Biochemist: The target is a DUF3055 domain-containing protein: MQDDALMYEELESTETRYVGYIGEKDRLDFVITRTAHFYGKKLVACLQTRRIAILDANEAEDPELLVELFDIDTHEAYSLANFLSGRLSV

The starting nanobody, numbered sequentially like the target, is: QVQLVESGGGSVQAGGSLRLSCAASGKTSSIGIMGWFRQAPGKEREGVAALRTGDGSTYYADSVKGRFTVSLDNAKNTVYLQMNSLKPEDTALYYCAAVLTSFDLRYWPLFVNYWGQGTQVTVSA

Here is the predicted structure of the unmutated complex.
């Protein structure tokens, strides 16, 4: 039987990085996928908070944006910003 | 932090027009996409129209194409929804929405970060 629920399907070969970060209080694990779907920005998931966002390295330099995107503690975001930006630059 | 305040809702007869406004305040430089959802009684909230703030690209749901126009006044950080040729089925609570990063508008409804409180639009036959 045809898949009548299918709205669209696109195949893409991607590079996905699994990145562990040791913060002051907590561990944060990110899954970062390079994809053409988002104008060269990356699809980034924070596993602890179950939040997904689309951002690039420049956007990750803003710790307040990281708080809003990933629902993480503010103090963790300030130390995370340079780290995550570096991971998004590769 | 971003705050969104809608205005411009009201009652109108079918065939009429309304213009909704959504003023954004706070850290508005981070807003990559602004748009509108609506929710009619007993229905799920649906994305209606969106605009990428950086390049002005727009998206419309099929049900409103040709009748609704989304636009942005960057100086005022205000997005508008011009609604023409209104039908009773357009009756809904209309919400402004903001996405903090920018990407392909196909996906915009899935990544909303901030919502307004909503403004009621009622279209009578």

Structural biologist: All structures and binding changes here are computed predictions, not measurements.

Biochemist: What do R52N and F103I together do to the nanobody's binding?

Structural biologist: They impair predicted binding. The binder's Arg52, in CDR2, hydrogen-bonds to and rests against the target's Tyr39, while Phe103 in CDR3 lies against target Phe38 and Ile54. Shorter side chains may not reach those partners, but the variant has no reliable pose to check. The starting design remains our template.

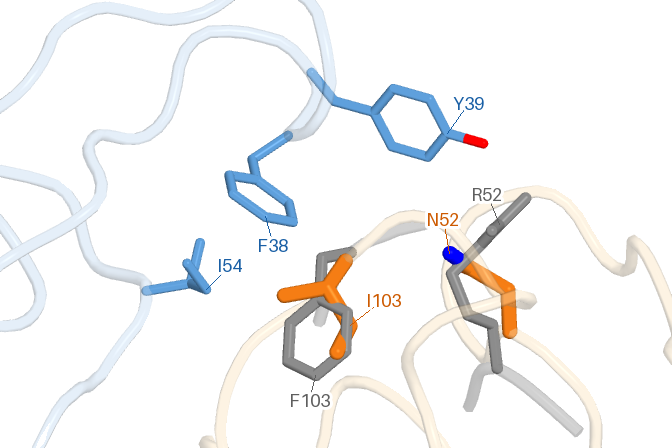
R52N and F103I near target Phe38, Tyr39 and Ile54, with old side chains gray, new ones orange and target residues blue. The close-ups each come from a single predicted structure, whose polar contacts are dashed; the text counts only contacts that most of the models share.

Biochemist: Is D104T predicted to make a better binder?

Structural biologist: No, a worse one. Asp104 in CDR3 only grazes the target's His37 and Tyr39, and the threonine variant cannot be placed with confidence, so the contacts don't explain the loss.

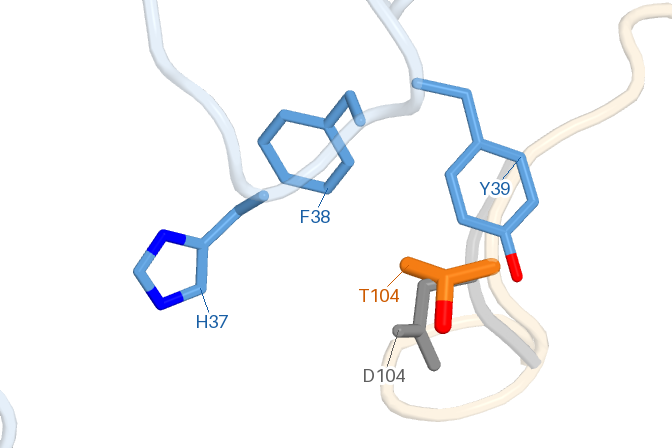
D104T beside target His37, Phe38 and Tyr39.

Biochemist: Should I expect S102T with F111L to change binding?

Structural biologist: Yes, expect it to be far worse. In CDR3, Ser102 makes a backbone hydrogen bond with the target's Lys41, and Phe111 covers a hydrophobic target patch of Leu43, Ile52, Ala53 and Ile54. No dependable pose emerges, and I can't assign the loss to either swap.

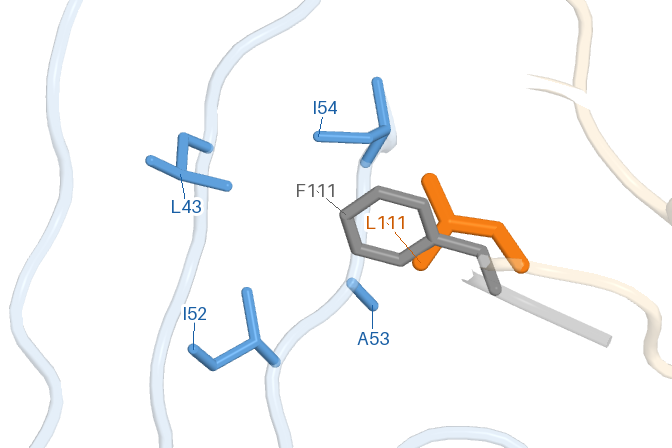
F111L with target Leu43, Ile52, Ala53 and Ile54.

Biochemist: Is binding impaired by S102R with N113D?

Structural biologist: Yes, in the prediction. Arginine puts a long, positive side chain near the target's Lys41, Ser102's partner. The binder's Asn113 skims target Arg51, Glu68 and Leu69, so aspartate there could face the negative Glu68. Repulsion is plausible at either site, though the variant's pose is uncertain.

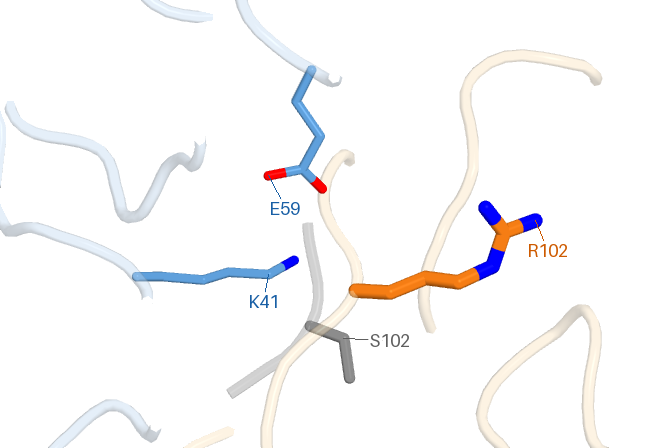
S102R near target Lys41 and Glu59.

Biochemist: With L100T and F103D, would the binder hold on more firmly?

Structural biologist: No, far less firmly as modelled, with no convincing pose. Leu100 in CDR3 leans on the target's helical Leu65 and Glu68, and Phe103 on target Phe38 and Ile54. Making both binder residues smaller and polar probably sacrifices hydrophobic packing in two places.

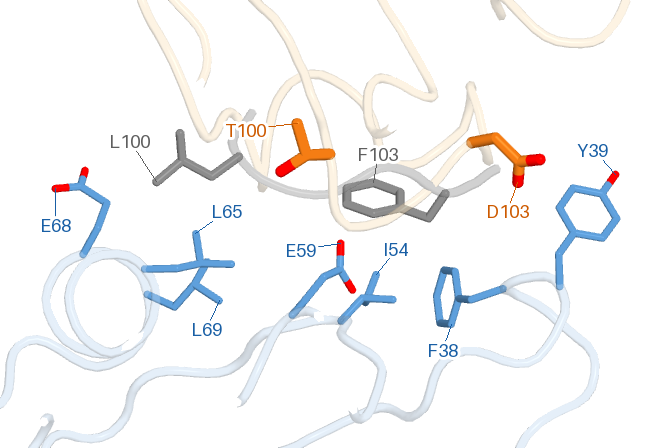
L100T and F103D with target Phe38, Ile54, Leu65 and Glu68.

Biochemist: If we swap in S30Y and R52K, does it hold on any differently?

Structural biologist: Yes, it's predicted to hold on better, and this becomes the template. Ser30 in CDR1 has no consistent partner, whereas Tyr30 hydrogen-bonds to the target's Asp62 and lies against Asp62, Glu64 and Leu65. The binder's Lys52 gives up arginine's contacts with target Tyr39, and its Lys27 loses a salt bridge to Asp62. The tyrosine's ring and hydroxyl may outweigh those losses, but neither swap is tested alone.

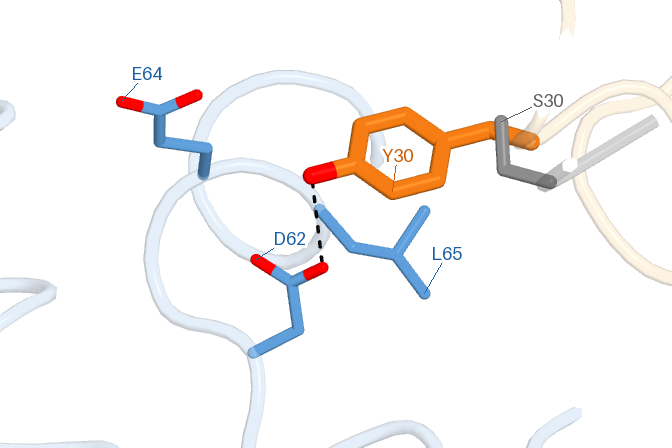
S30Y beside target Asp62, Glu64 and Leu65.

Biochemist: What do S102A and F103Y do on that template?

Structural biologist: They weaken predicted binding. The binder's Ala102 keeps the backbone bond to target Lys41, and its Tyr103 meets target Phe38 and Ile54 just as phenylalanine does. These unchanged contacts leave the decline unexplained.

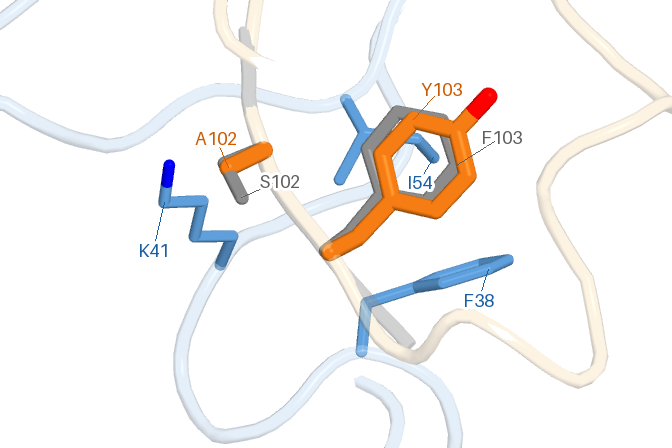
S102A and F103Y with target Phe38, Lys41 and Ile54.

Biochemist: Is F103I alone predicted to be the better binder?

Structural biologist: No, it's predicted to be worse. The binder's Ile103 still touches the target's Ile54 but loses Phe38. That suggests hydrophobicity alone is insufficient here, and the residue needs a shape that meets Phe38.

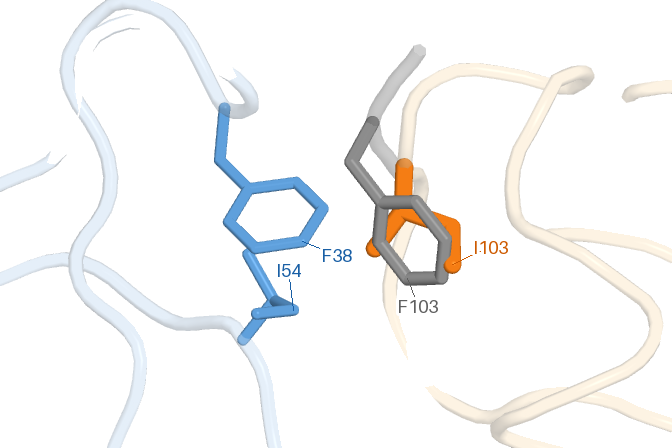
F103I with target Phe38 and Ile54.

Biochemist: Should I expect D104K with Y107N to leave binding intact, or change it?

Structural biologist: Expect a large change for the worse. The binder's Tyr107 hydrogen-bonds to target His37 and nestles against His37 and Phe38, while its Asp104 only brushes His37. Losing the aromatic ring may be costly, but the charge reversal could matter too, and the variant has no trustworthy pose.

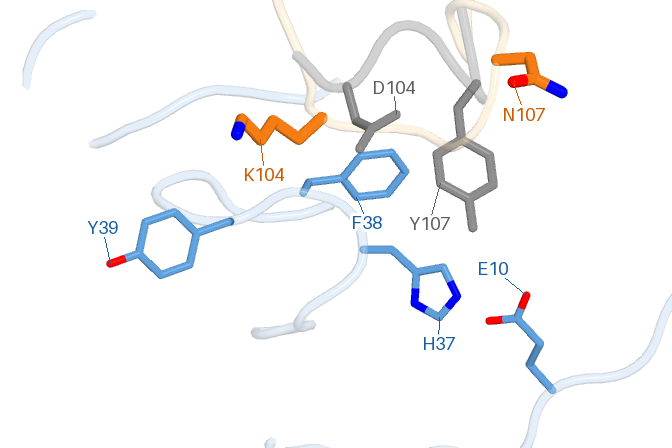
D104K and Y107N laid onto the template's pose, near target Glu10, His37, Phe38 and Tyr39.

Biochemist: Is binding impaired by F103P with D104S?

Structural biologist: Not at all; predicted binding is enhanced, and both swaps join the template. Where Phe103 meets target Phe38 and Ile54, Pro103 meets Phe38, Tyr39 and Lys41. Ser104 settles against target Phe38 and Tyr39, replacing an aspartate that hardly engages.

Their neighbors adjust too: the backbone bond to target Lys41 passes from the binder's Ser102 to Thr101, and Ser102 now touches target Ile54. Proline restricts the backbone and serine is small, so together they may shape CDR3 to fit this target loop more closely.

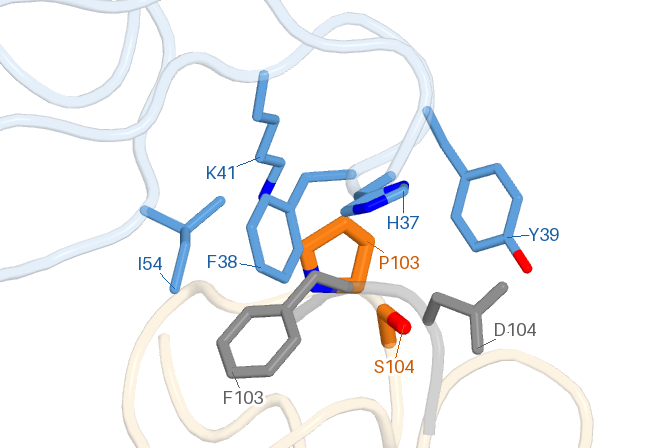
F103P and D104S with target Phe38, Tyr39, Lys41 and Ile54.

Biochemist: With F111L by itself, would the binder now hold on more firmly?

Structural biologist: Yes, more firmly as modelled, so the template takes it. Leu111 touches only the target's Ile52, where phenylalanine also reaches Leu43 and Ile54. Meanwhile, the binder's Tyr114 gains packing against target Glu68, and its Gln1 loses a backbone bond to that residue. The contacts offer no clear reason for the gain. The earlier loss with this swap could reflect its companion, S102T, or the different template.

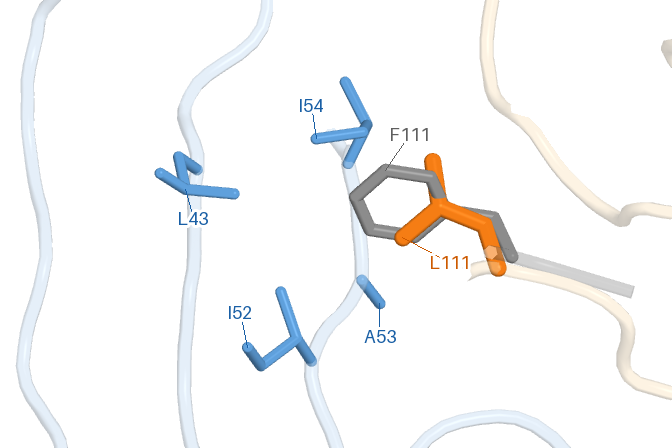
F111L beside target Leu43, Ile52, Ala53 and Ile54.

Biochemist: If we swap in S104P and R106K, does the hold change?

Structural biologist: Yes, the predicted hold is far weaker. Pro104 keeps serine's contact with target Phe38. The binder's Arg106, however, forms a salt bridge with target Glu10 and lies along His37 and Phe38, while Lys106 scarcely reaches Glu10. Arginine's broad, flat tip may supply what charge alone cannot, though a second proline could also strain the loop.

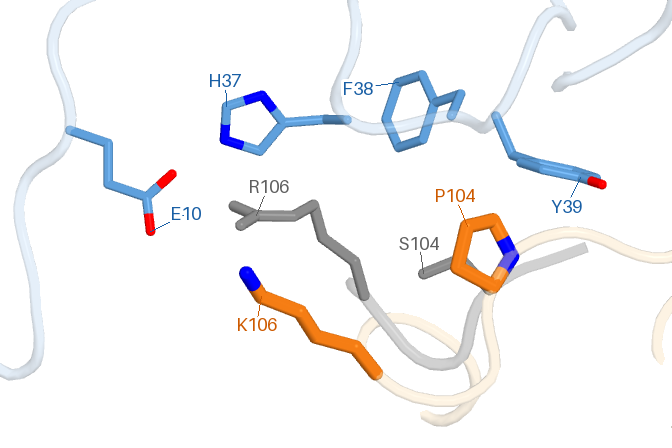
S104P and R106K near target Glu10, His37, Phe38 and Tyr39.

Biochemist: What do R106N and Y114R do to binding?

Structural biologist: They impair it in the prediction. Asn106 hydrogen-bonds to the backbone of target His37 and touches Phe38, but the Glu10 salt bridge is gone. Arg114 trades tyrosine's hydrogen bond and packing with target Glu68 for a salt bridge, while coming close to the target's positive Arg51. Either the lost bridge or that repulsion could be responsible.

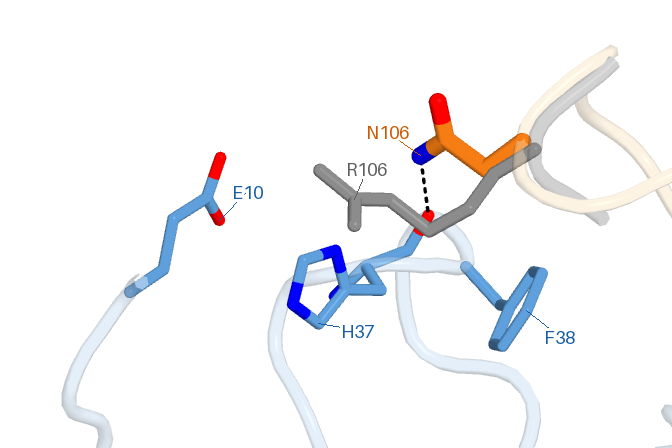
R106N with target Glu10, His37 and Phe38.

Biochemist: Is the variant with P103F and S104D predicted to be the better binder?

Structural biologist: No, it's predicted to be far worse. This step restores the original pair. Phe103 touches only target Ile54, giving up proline's contacts with Phe38, Tyr39 and Lys41, and Asp104 loses serine's contact with Phe38. That supports the value of proline and serine together, without separating them.

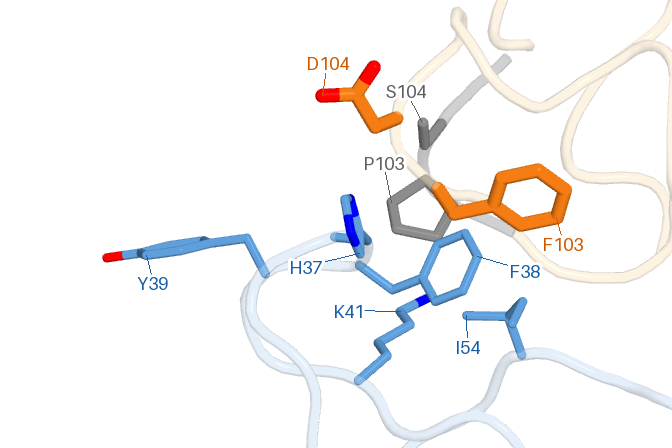
P103F and S104D with target Phe38, Tyr39, Lys41 and Ile54.

Biochemist: Should I expect L100G to leave binding intact, or change it?

Structural biologist: Expect it to become far worse. In the template, Leu100 sits against the target's helical Glu68 and Leu69. Glycine removes that side chain and loosens the backbone, either of which could explain why no reliable pose is found.

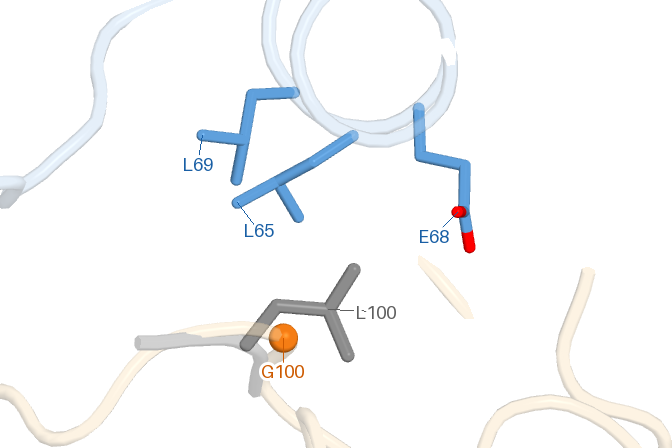
L100G laid onto the template's pose, near target Leu65, Glu68 and Leu69.

Biochemist: Is binding impaired by T101Q?

Structural biologist: Yes, severely, according to the prediction. The binder's Thr101 makes a backbone bond with target Lys41, hydrogen-bonds to the backbone of Ile54, and tucks against Glu59, Leu65 and Leu69. Threonine offers a hydroxyl and a methyl close to the main chain. Glutamine is probably too long to copy that arrangement, though its pose is unresolved.

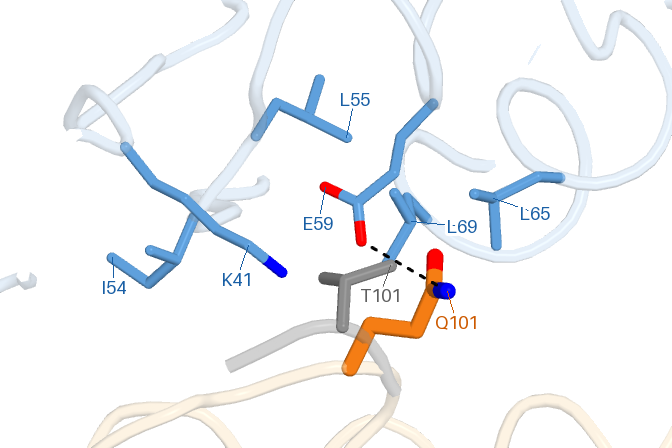
T101Q among target Lys41, Ile54, Glu59, Leu65 and Leu69.

Biochemist: With T101R, would the binder hold on more firmly?

Structural biologist: No, far less firmly as computed, again without a credible pose. Arginine could in principle pair with the target's Glu59, but it likely cannot fit threonine's niche or reproduce its bond to the Ile54 backbone.

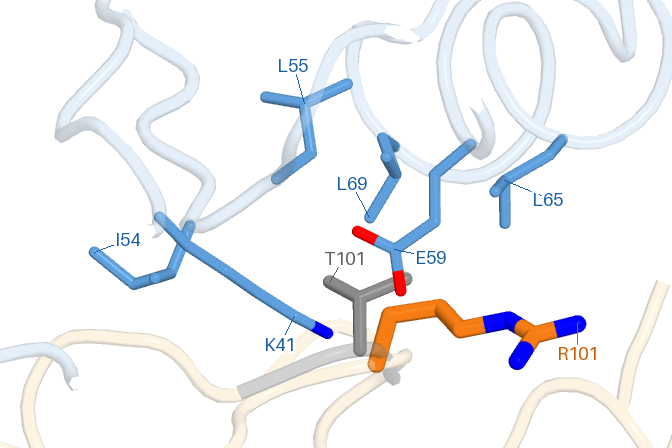
T101R among target Lys41, Ile54, Glu59, Leu65 and Leu69.

Biochemist: Which design comes out best overall?

Structural biologist: The template carrying S30Y, R52K, F103P, D104S and F111L. It's predicted to bind far better than the start, with moderate confidence in the modelled interface.

Its sequence is: QVQLVESGGGSVQAGGSLRLSCAASGKTSYIGIMGWFRQAPGKEREGVAALKTGDGSTYYADSVKGRFTVSLDNAKNTVYLQMNSLKPEDTALYYCAAVLTSPSLRYWPLLVNYWGQGTQVTVSA

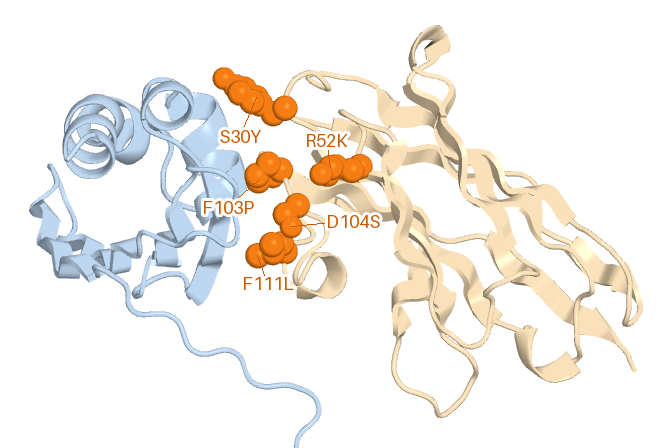
The final complex, with the target pale blue, the binder pale orange and side chains that differ from the start as orange spheres.

Biochemist: So what does this target want from a binder?

Structural biologist: The predictions favor a closely fitted CDR3. The clearest evidence, from single swaps, is for hydrophobic Leu100 against the target's helix, compact Thr101 bonding to the target's Ile54 backbone and, in this template, leucine at 111 beside target Ile52.

Paired swaps support the binder's Pro103 and small Ser104 against the target loop around Phe38, and Tyr30, introduced with Lys52, against target Asp62 and Leu65. They also favor keeping Arg106 for target Glu10, Tyr114 for target Glu68, and Tyr107, which ends up against target Tyr8.

The predictions argue against glycine at binder position 100, long side chains at 101, and residues at 103 that lose the target's Phe38. More tentatively, they disfavor shortening Arg106 or placing positive charge near the target's Lys41 or Arg51.